The target is the bacterial molybdopterin synthase sulfur carrier subunit.

Target sequence: MITVKLFADLREAAGVKDLELQAQTVAEALAQLRARFGEKLEAHLPRAAVLVNGENVRFLKGEKTRLKPGDTLSLLPPVAGG

Starting nanobody, numbered sequentially along the chain: QVKLEESGGGSVQTGGSLRLTCAASGRTSLLLLMGWFRQAPGKEREFVSGINRSGSRTGYADSVKGRFTISRDNAKNTVDLQMNSLKPEDTAIYYCAADIVLGSDLSDKNFLYWGQGTQVTVSS

Co-folded model of the target and the binder:
């Protein structure tokens, strides 16, 4: 079980700031979030910064990054400059 | 896919009891939250009770606290609602619901999966 934290417009789109879900990879977590929150959240996910325990997954294995029980997945609006 | 099937509905006199069962089938390993909602004629669907996967967290609407008890059996993938001291105002279609996320609010109406509902009628 992992914790998901949603910030700014992602929080507004999903209607929650924190939740738990079951996923073994970042890709699985994103797929479940798309399934659960639908079109409103989906529009924001392609541009979101995705962090695992505070580290942006672009510096890990991207969506193939593994998740362990107790990990935190944070979804933030895109950073300035990309 | 997840399929939810309710059973145990029916007619009972005021003060009576009923036990509803929701059986989940399919990809049930992702379900973190299950619960019950009800809809009386002419009213909005309302939260009745919810329970997380371990059973360590339960929630109840104020109108049913002390009379209804939610429980689950993970081996059977079922969630039960024991309804005691039933009143005419408990008359409704009762829906099982399940979700793949668990938030702080067990009464969120936006559950991902829903059953078709079972009628509960409480006569005077």
């Amino acid at each position: 079980m992992i914790t998901v934290k949603l910030f700014a417009d992602l929080r507004e789109a999903a209607g929650v700031k924190d939740l738990e879900l079951q996923a073994q990879t970042v890709a699985e977590a994103l797929a479940q979030l798309r399934a659960r929150f639908g079109e409103k959240l989906e529009a924001h996910l392609p541009r979101a910064a995705v962090l695992v325990n505070g580290e942006n997954v672009r510096f890990l294995k991207g969506e193939k990054t593994r998740l362990k029980p107790g990990d935190t997945l944070s979804l933030l609006p895109p950073v300035a400059g990309g | 896919q997840v399929k939810l099937e309710e059973s145990g509905g029916g007619s009972v006199q005021t003060g009576g009891s009923l036990r509803l069962t929701c059986a989940a089938s399919g990809r049930t390993s992702l379900l973190l939250l299950m619960g019950w909602f009800r809809q009386a004629p002419g009213k909005e669907r309302e939260f009745v009770s919810g329970i997380n996967r371990s059973g360590s967290r339960t929630g109840y609407a104020d109108s049913v606290k002390g009379r209804f008890t939610i429980s689950r059996d993970n081996a059977k993938n079922t969630v039960d609602l024991q309804m005691n001291s039933l009143k005419p105002e408990d008359t409704a279609i009762y829906y099982c619901a399940a979700d793949i996320v668990l938030g702080s609010d067990l009464s969120d109406k936006n559950f991902l999966y829903w059953g078709q509902g079972t009628q509960v009628t409480v006569s005077s």

All structures here are computed, and the effect of each replacement is inferred from the predicted interface rather than measured.

Q: The first step makes L32V+S104K in the binder. L32 in CDR1 rests against target M1 and L21, while S104 in CDR3 has no steady partner. What happens?

A: The variant outperforms the start in silico and becomes the parent sequence. V32 keeps only M1, and K104 lies near the like-charged target K17. Binder V101 and L102 gain target F37 and M1 respectively, while L30 and R53 lose target Q22. Better hydrophobic packing may explain the gain, though neither replacement is tested alone.

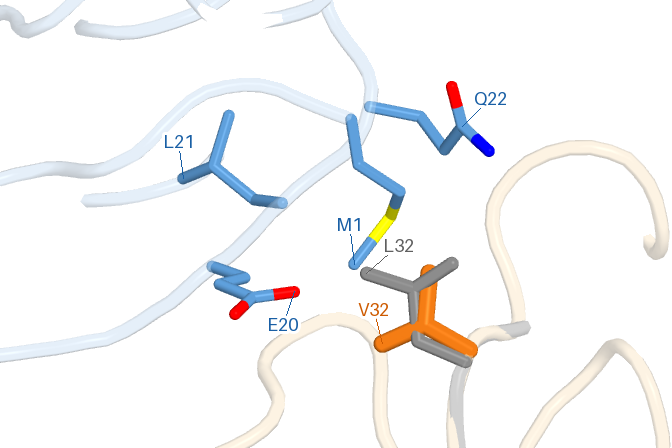
L32V beside target M1, E20, L21 and Q22, with the old side chain gray, the new one orange and target residues blue. The close-ups each come from a single predicted structure, whose polar contacts are dashed; the text follows the consensus of the predictions, so the two can differ.

Q: F111 in CDR3 only grazes target R36. What does F111P do?

A: It is predicted to destabilize the complex. P111 has no steady contact, and binder L102 loses target M1, although V32 gains target L21. Proline may subtly reshape the loop.

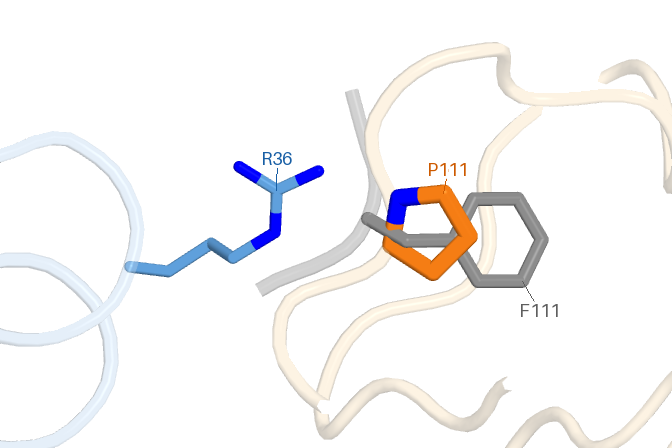
F111P near target R36.

Q: N110 in CDR3 has a backbone hydrogen bond with target R36. How does N110D fare?

A: It underperforms badly in silico, leaving no reliable binding geometry. An acid near arginine looks attractive, but another negative charge alongside binder D99 and D108 may disturb the loop.

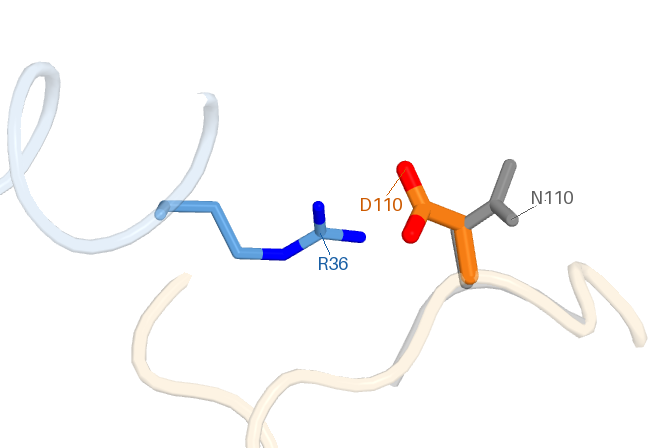
N110D overlaid on the parent's pose, with target R36.

Q: L30 in CDR1 leans on target Q32, and L112 in CDR3 on target R36. What follows from L30T+L112D?

A: Strong destabilization is predicted, and the binder cannot be placed with confidence. Both leucines give way to shorter polar groups, so lost packing at either could be responsible.

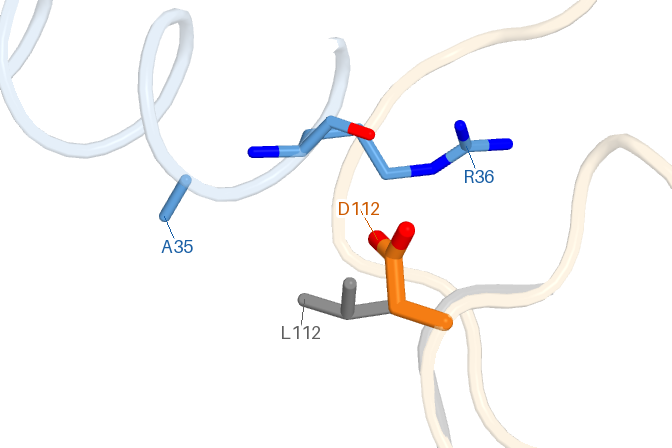
L112D overlaid on the parent's pose, with target A35 and R36.

Q: I100 in CDR3 sits against target Q32 and R36. What about I100L?

A: The variant falls far behind the parent sequence in silico, with no dependable pose. Leucine matches isoleucine in size and hydrophobicity, which suggests that branching next to the backbone matters here.

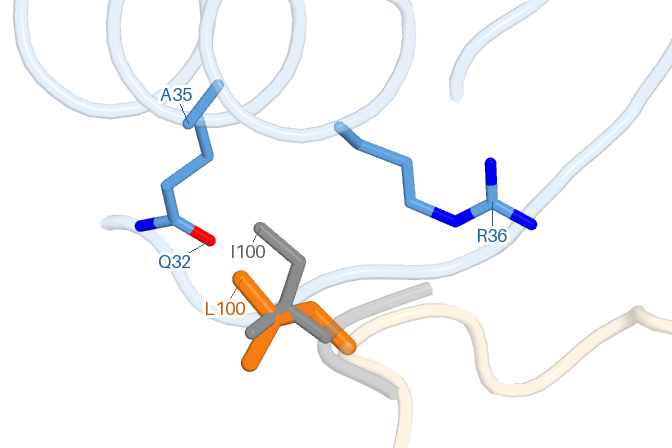
I100L overlaid on the parent's pose, with target Q32, A35 and R36.

Q: R53 in CDR2 now has no consistent target contact. What is the effect of R53F?

A: Predicted stability is about the same, and the parent sequence stays. F53 finds no steady partner either, which probably explains the indifference, although binder L102 loses target M1.

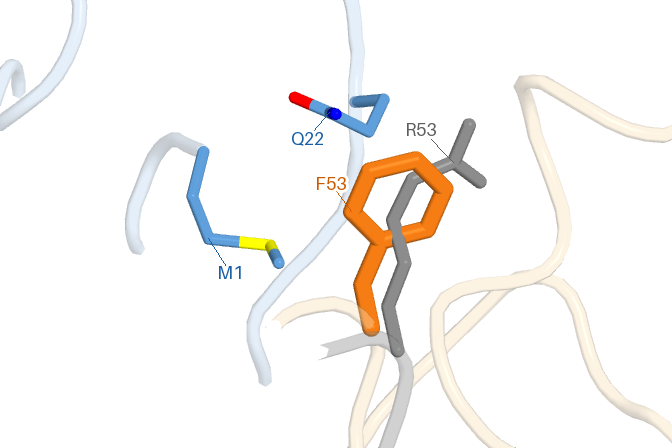
R53F with target M1 and Q22.

Q: Binder L30 and L112 touch target Q32 and R36 respectively. How does L30R+L112I compare?

A: It underperforms by a wide margin in silico, and its placement is uncertain. Either a long, charged side chain at 30 or altered branching at 112 could spoil the fit.

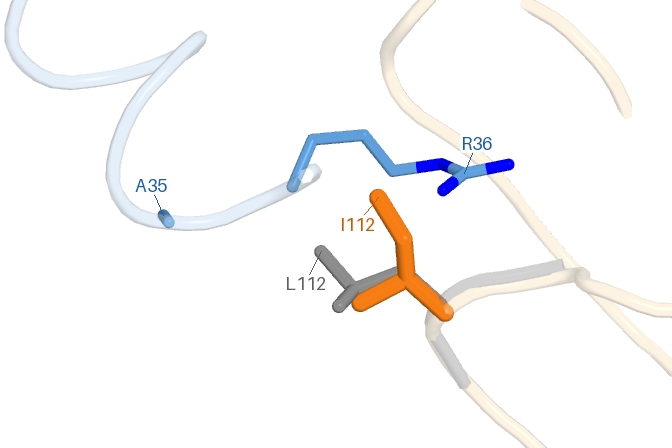
L112I overlaid on the parent's pose, with target A35 and R36.

Q: D99 in CDR3 lies against target R36 and forms a salt bridge with it, while binder L30 meets target Q32. What does L30N+D99E bring?

A: The pair is predicted to destabilize the complex severely, and no trustworthy pose emerges. Glutamate keeps the charge, but its extra length may misalign the bridge. Losing the leucine could also contribute.

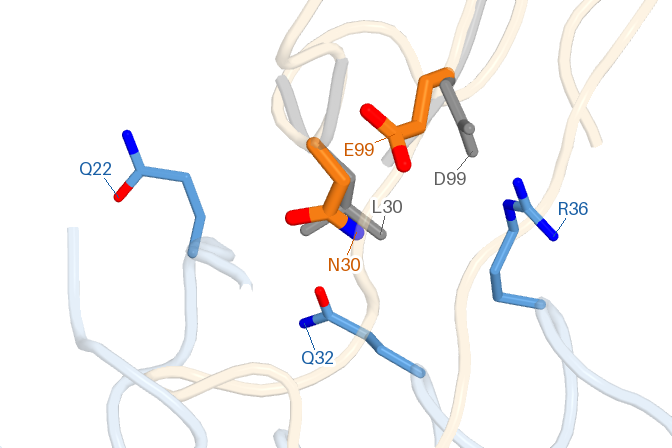
L30N+D99E overlaid on the parent's pose, with target Q22, Q32 and R36.

Q: L102 in CDR3 touches target M1 and pairs backbone to backbone with target E20, while binder N110 hydrogen-bonds to target R36. What comes of L102E+N110Y?

A: This step underperforms heavily in silico, without a credible docking arrangement. Glutamate might be repelled by E20, or tyrosine might crowd the loop near R36.

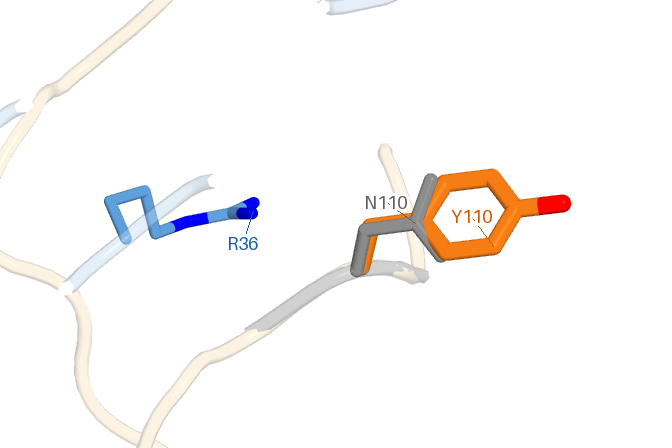
N110Y overlaid on the parent's pose, with target R36.

Q: In CDR3, G103 brushes target D18 and F111 brushes target R36. How does G103L+F111P fare?

A: It is predicted to stabilize the complex, and both replacements enter the parent sequence. L103 nestles against target V16 and L19, while P111 only skims R36. Since F111P alone underperformed, the gain points to L103, probably through its new hydrophobic contacts.

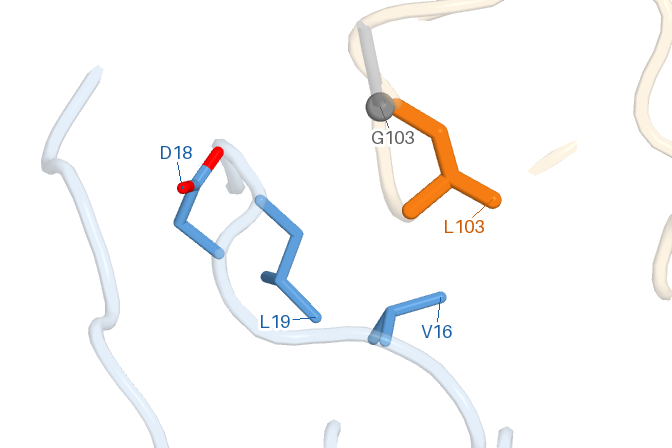
G103L with target V16, D18 and L19.

Q: Binder L103 now covers target V16 and L19. What does L103A do?

A: Alanine underperforms in silico. It scarcely reaches target V16, D18 and L19, and binder L102 loses target M1. A methyl group seems too short for this patch.

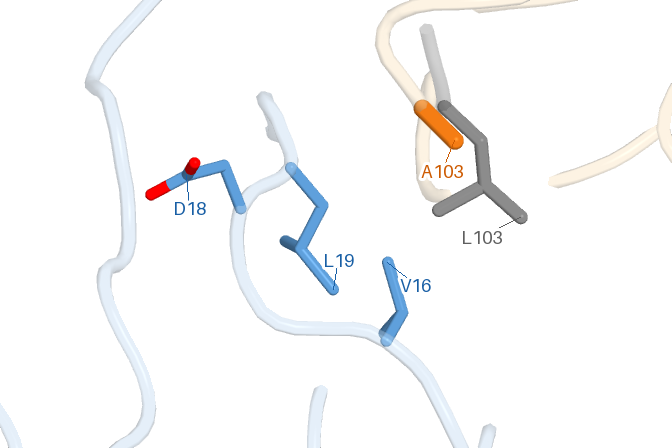
L103A with target V16, D18 and L19.

Q: Binder N110 still has its backbone hydrogen bond to target R36. What happens with N110S?

A: A less stable complex is predicted. The bond survives, so the contacts do not explain the loss. The asparagine side chain may help shape the loop.

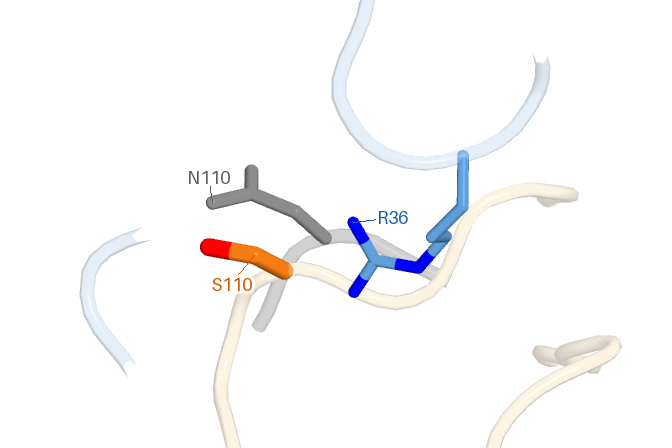
N110S near target R36.

Q: V101 in CDR3 sits among target L19, L21, R36 and F37. What is the result of V101W?

A: Tryptophan greatly underperforms in silico, and the binder has no convincing placement. The large ring probably cannot fit the space that valine fills.

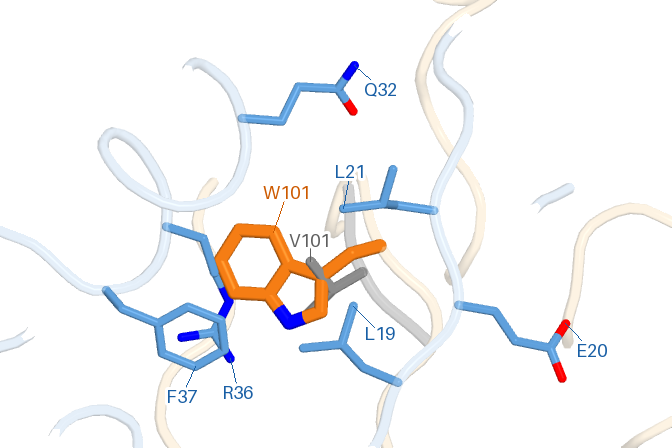
V101W overlaid on the parent's pose, with target L19, E20, L21, Q32, R36 and F37.

Q: L33 in CDR1 makes no lasting contact with the target. How does L33Y compare?

A: It outperforms the parent sequence by a large margin in silico and is carried forward. Y33 has no steady target contact either, so direct contacts offer no explanation. It might support the binding loops from within the nanobody.

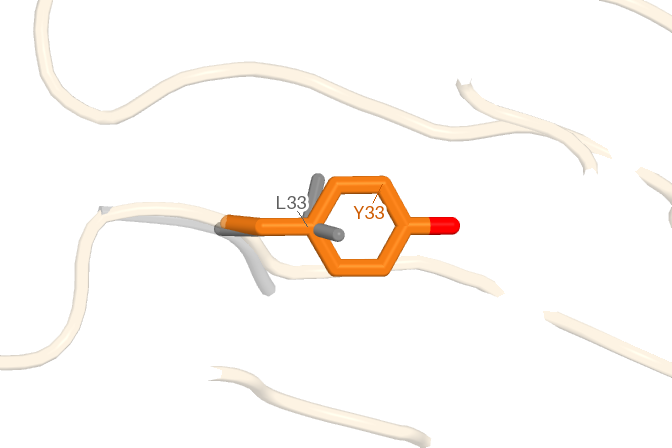
L33Y, with no target residue close enough to draw.

Q: Binder L30 still rests on target Q32, and L112 on target R36. What does L30A+L112I do?

A: The pair is predicted to destabilize the complex. I112 stays against R36, whereas A30 hardly reaches Q32. Reduced packing at 30 is a plausible cause, though the two replacements are not separated.

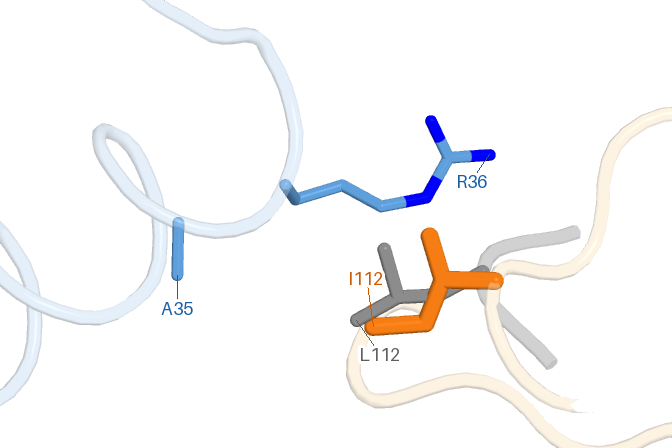
L112I with target A35 and R36.

Q: R57 in CDR2 lightly touches target E20, and binder V101 contacts target L19, L21, R36 and F37. What follows from R57E+V101S?

A: The variant underperforms sharply in silico, and its pose is unreliable. Serine would put a small polar group in a largely hydrophobic site, and glutamate might repel E20. Either could account for the loss.

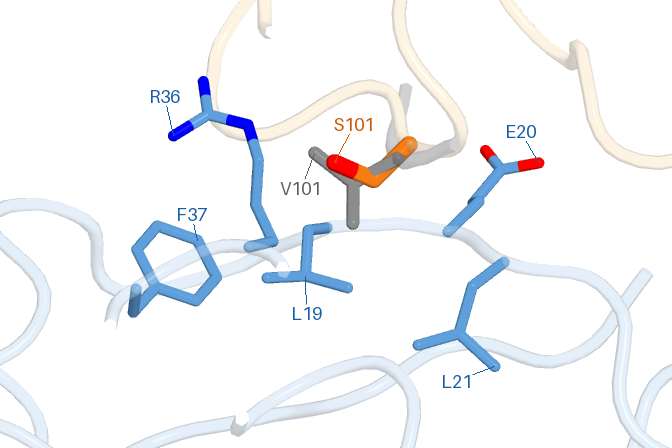
V101S overlaid on the parent's pose, with target L19, E20, L21, R36 and F37.

Q: Binder I100 lies against target Q32 and R36, and L103 against target V16. What about I100D+L103N?

A: Major destabilization is predicted, with no well-defined binding mode. Both side chains become polar, probably sacrificing packing that a possible charge pair with R36 cannot replace.

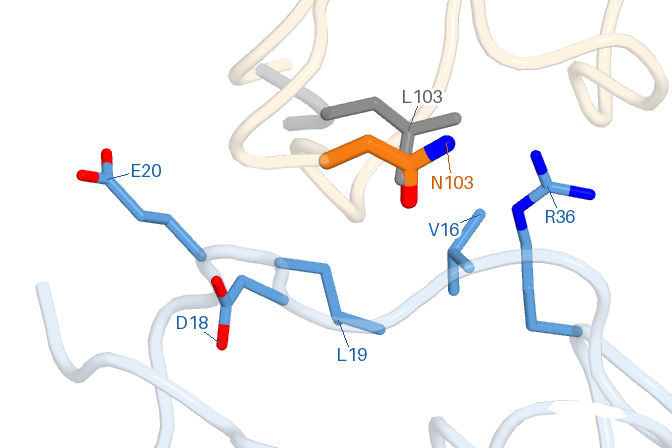
L103N with target V16, D18, L19, E20 and R36.

Q: Binder P111 makes only glancing contact with target R36. How does P111W fare?

A: It markedly underperforms in silico. W111 still just grazes R36, but binder V101 loses target F37. The very large ring may shift CDR3 and loosen its packing elsewhere.

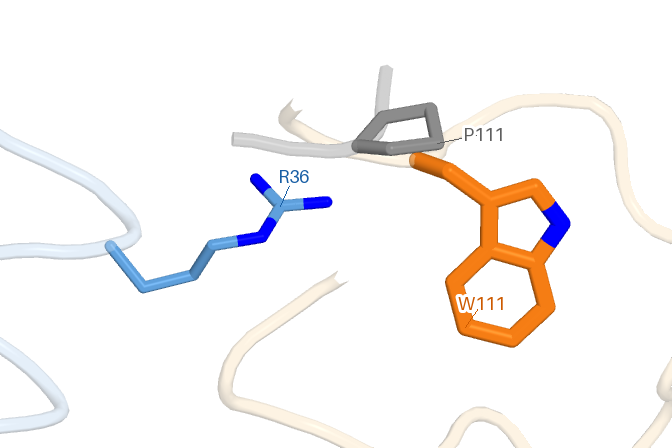
P111W near target R36.

Q: Binder R53 lacks a steady partner, and L103 touches target V16. What is the effect of R53S+L103F?

A: The variant roughly ties in silico, so the parent sequence is retained. S53 remains unengaged, F103 contacts target V16 and L19, and binder V101 loses target F37. The packing gained and lost may cancel out.

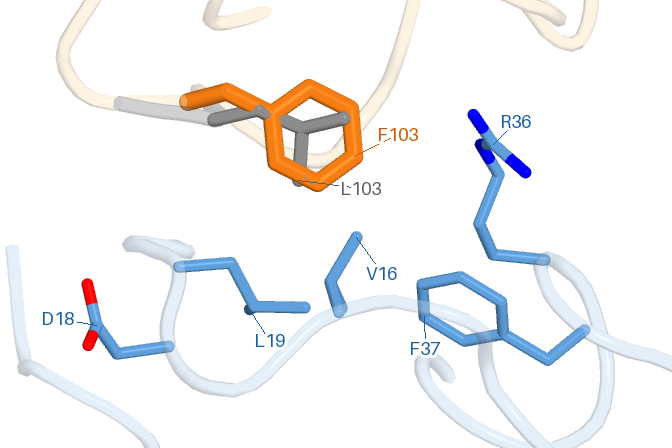
L103F with target V16, D18, L19, R36 and F37.

The best design overall carries L32V+L33Y+G103L+S104K+F111P. It far outperforms the start in silico, and its interface is predicted with confidence.

Final sequence: QVKLEESGGGSVQTGGSLRLTCAASGRTSLLVYMGWFRQAPGKEREFVSGINRSGSRTGYADSVKGRFTISRDNAKNTVDLQMNSLKPEDTAIYYCAADIVLLKDLSDKNPLYWGQGTQVTVSS

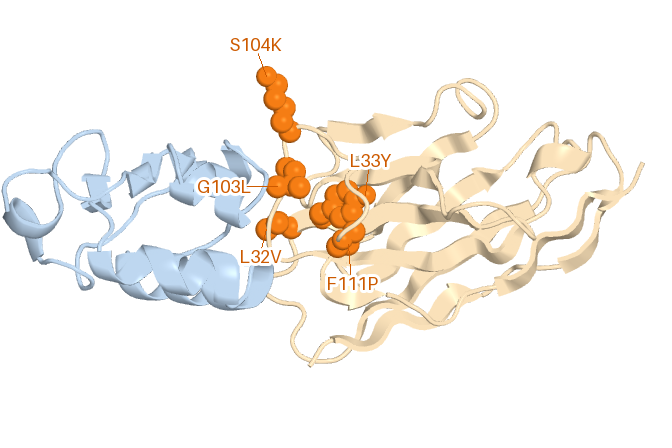
The whole final complex, with the target pale blue, the binder pale orange and side chains that differ from the start as orange spheres.

The predictions favor a binder whose CDR3 surrounds R36 on the target's helix and covers the neighboring strand with hydrophobic side chains. Around R36, they favor aspartates at binder positions 99 and 108 for salt bridges, isoleucine at 100 and leucine at 112 for packing, and asparagine at 110, even though its hydrogen bond involves the backbone.

Along the strand, a compact valine at binder position 101 fits between target L19 and L21 and the helix's R36 and F37. Binder L102 pairs its backbone with target E20 and touches M1, and a sizeable hydrophobic residue at 103, leucine or perhaps phenylalanine, reaches target V16. In CDR1, L30 and V32 add packing on target Q32 and M1, and tyrosine is strongly favored at 33 despite having no steady contact. Binder position 53 appears tolerant.

The predictions disfavor tryptophan at binder positions 101 and 111, leucine at 100, alanine at 103, and aspartate or serine at 110. They also argue against making the hydrophobic contact positions polar or charged, although that evidence comes from paired replacements.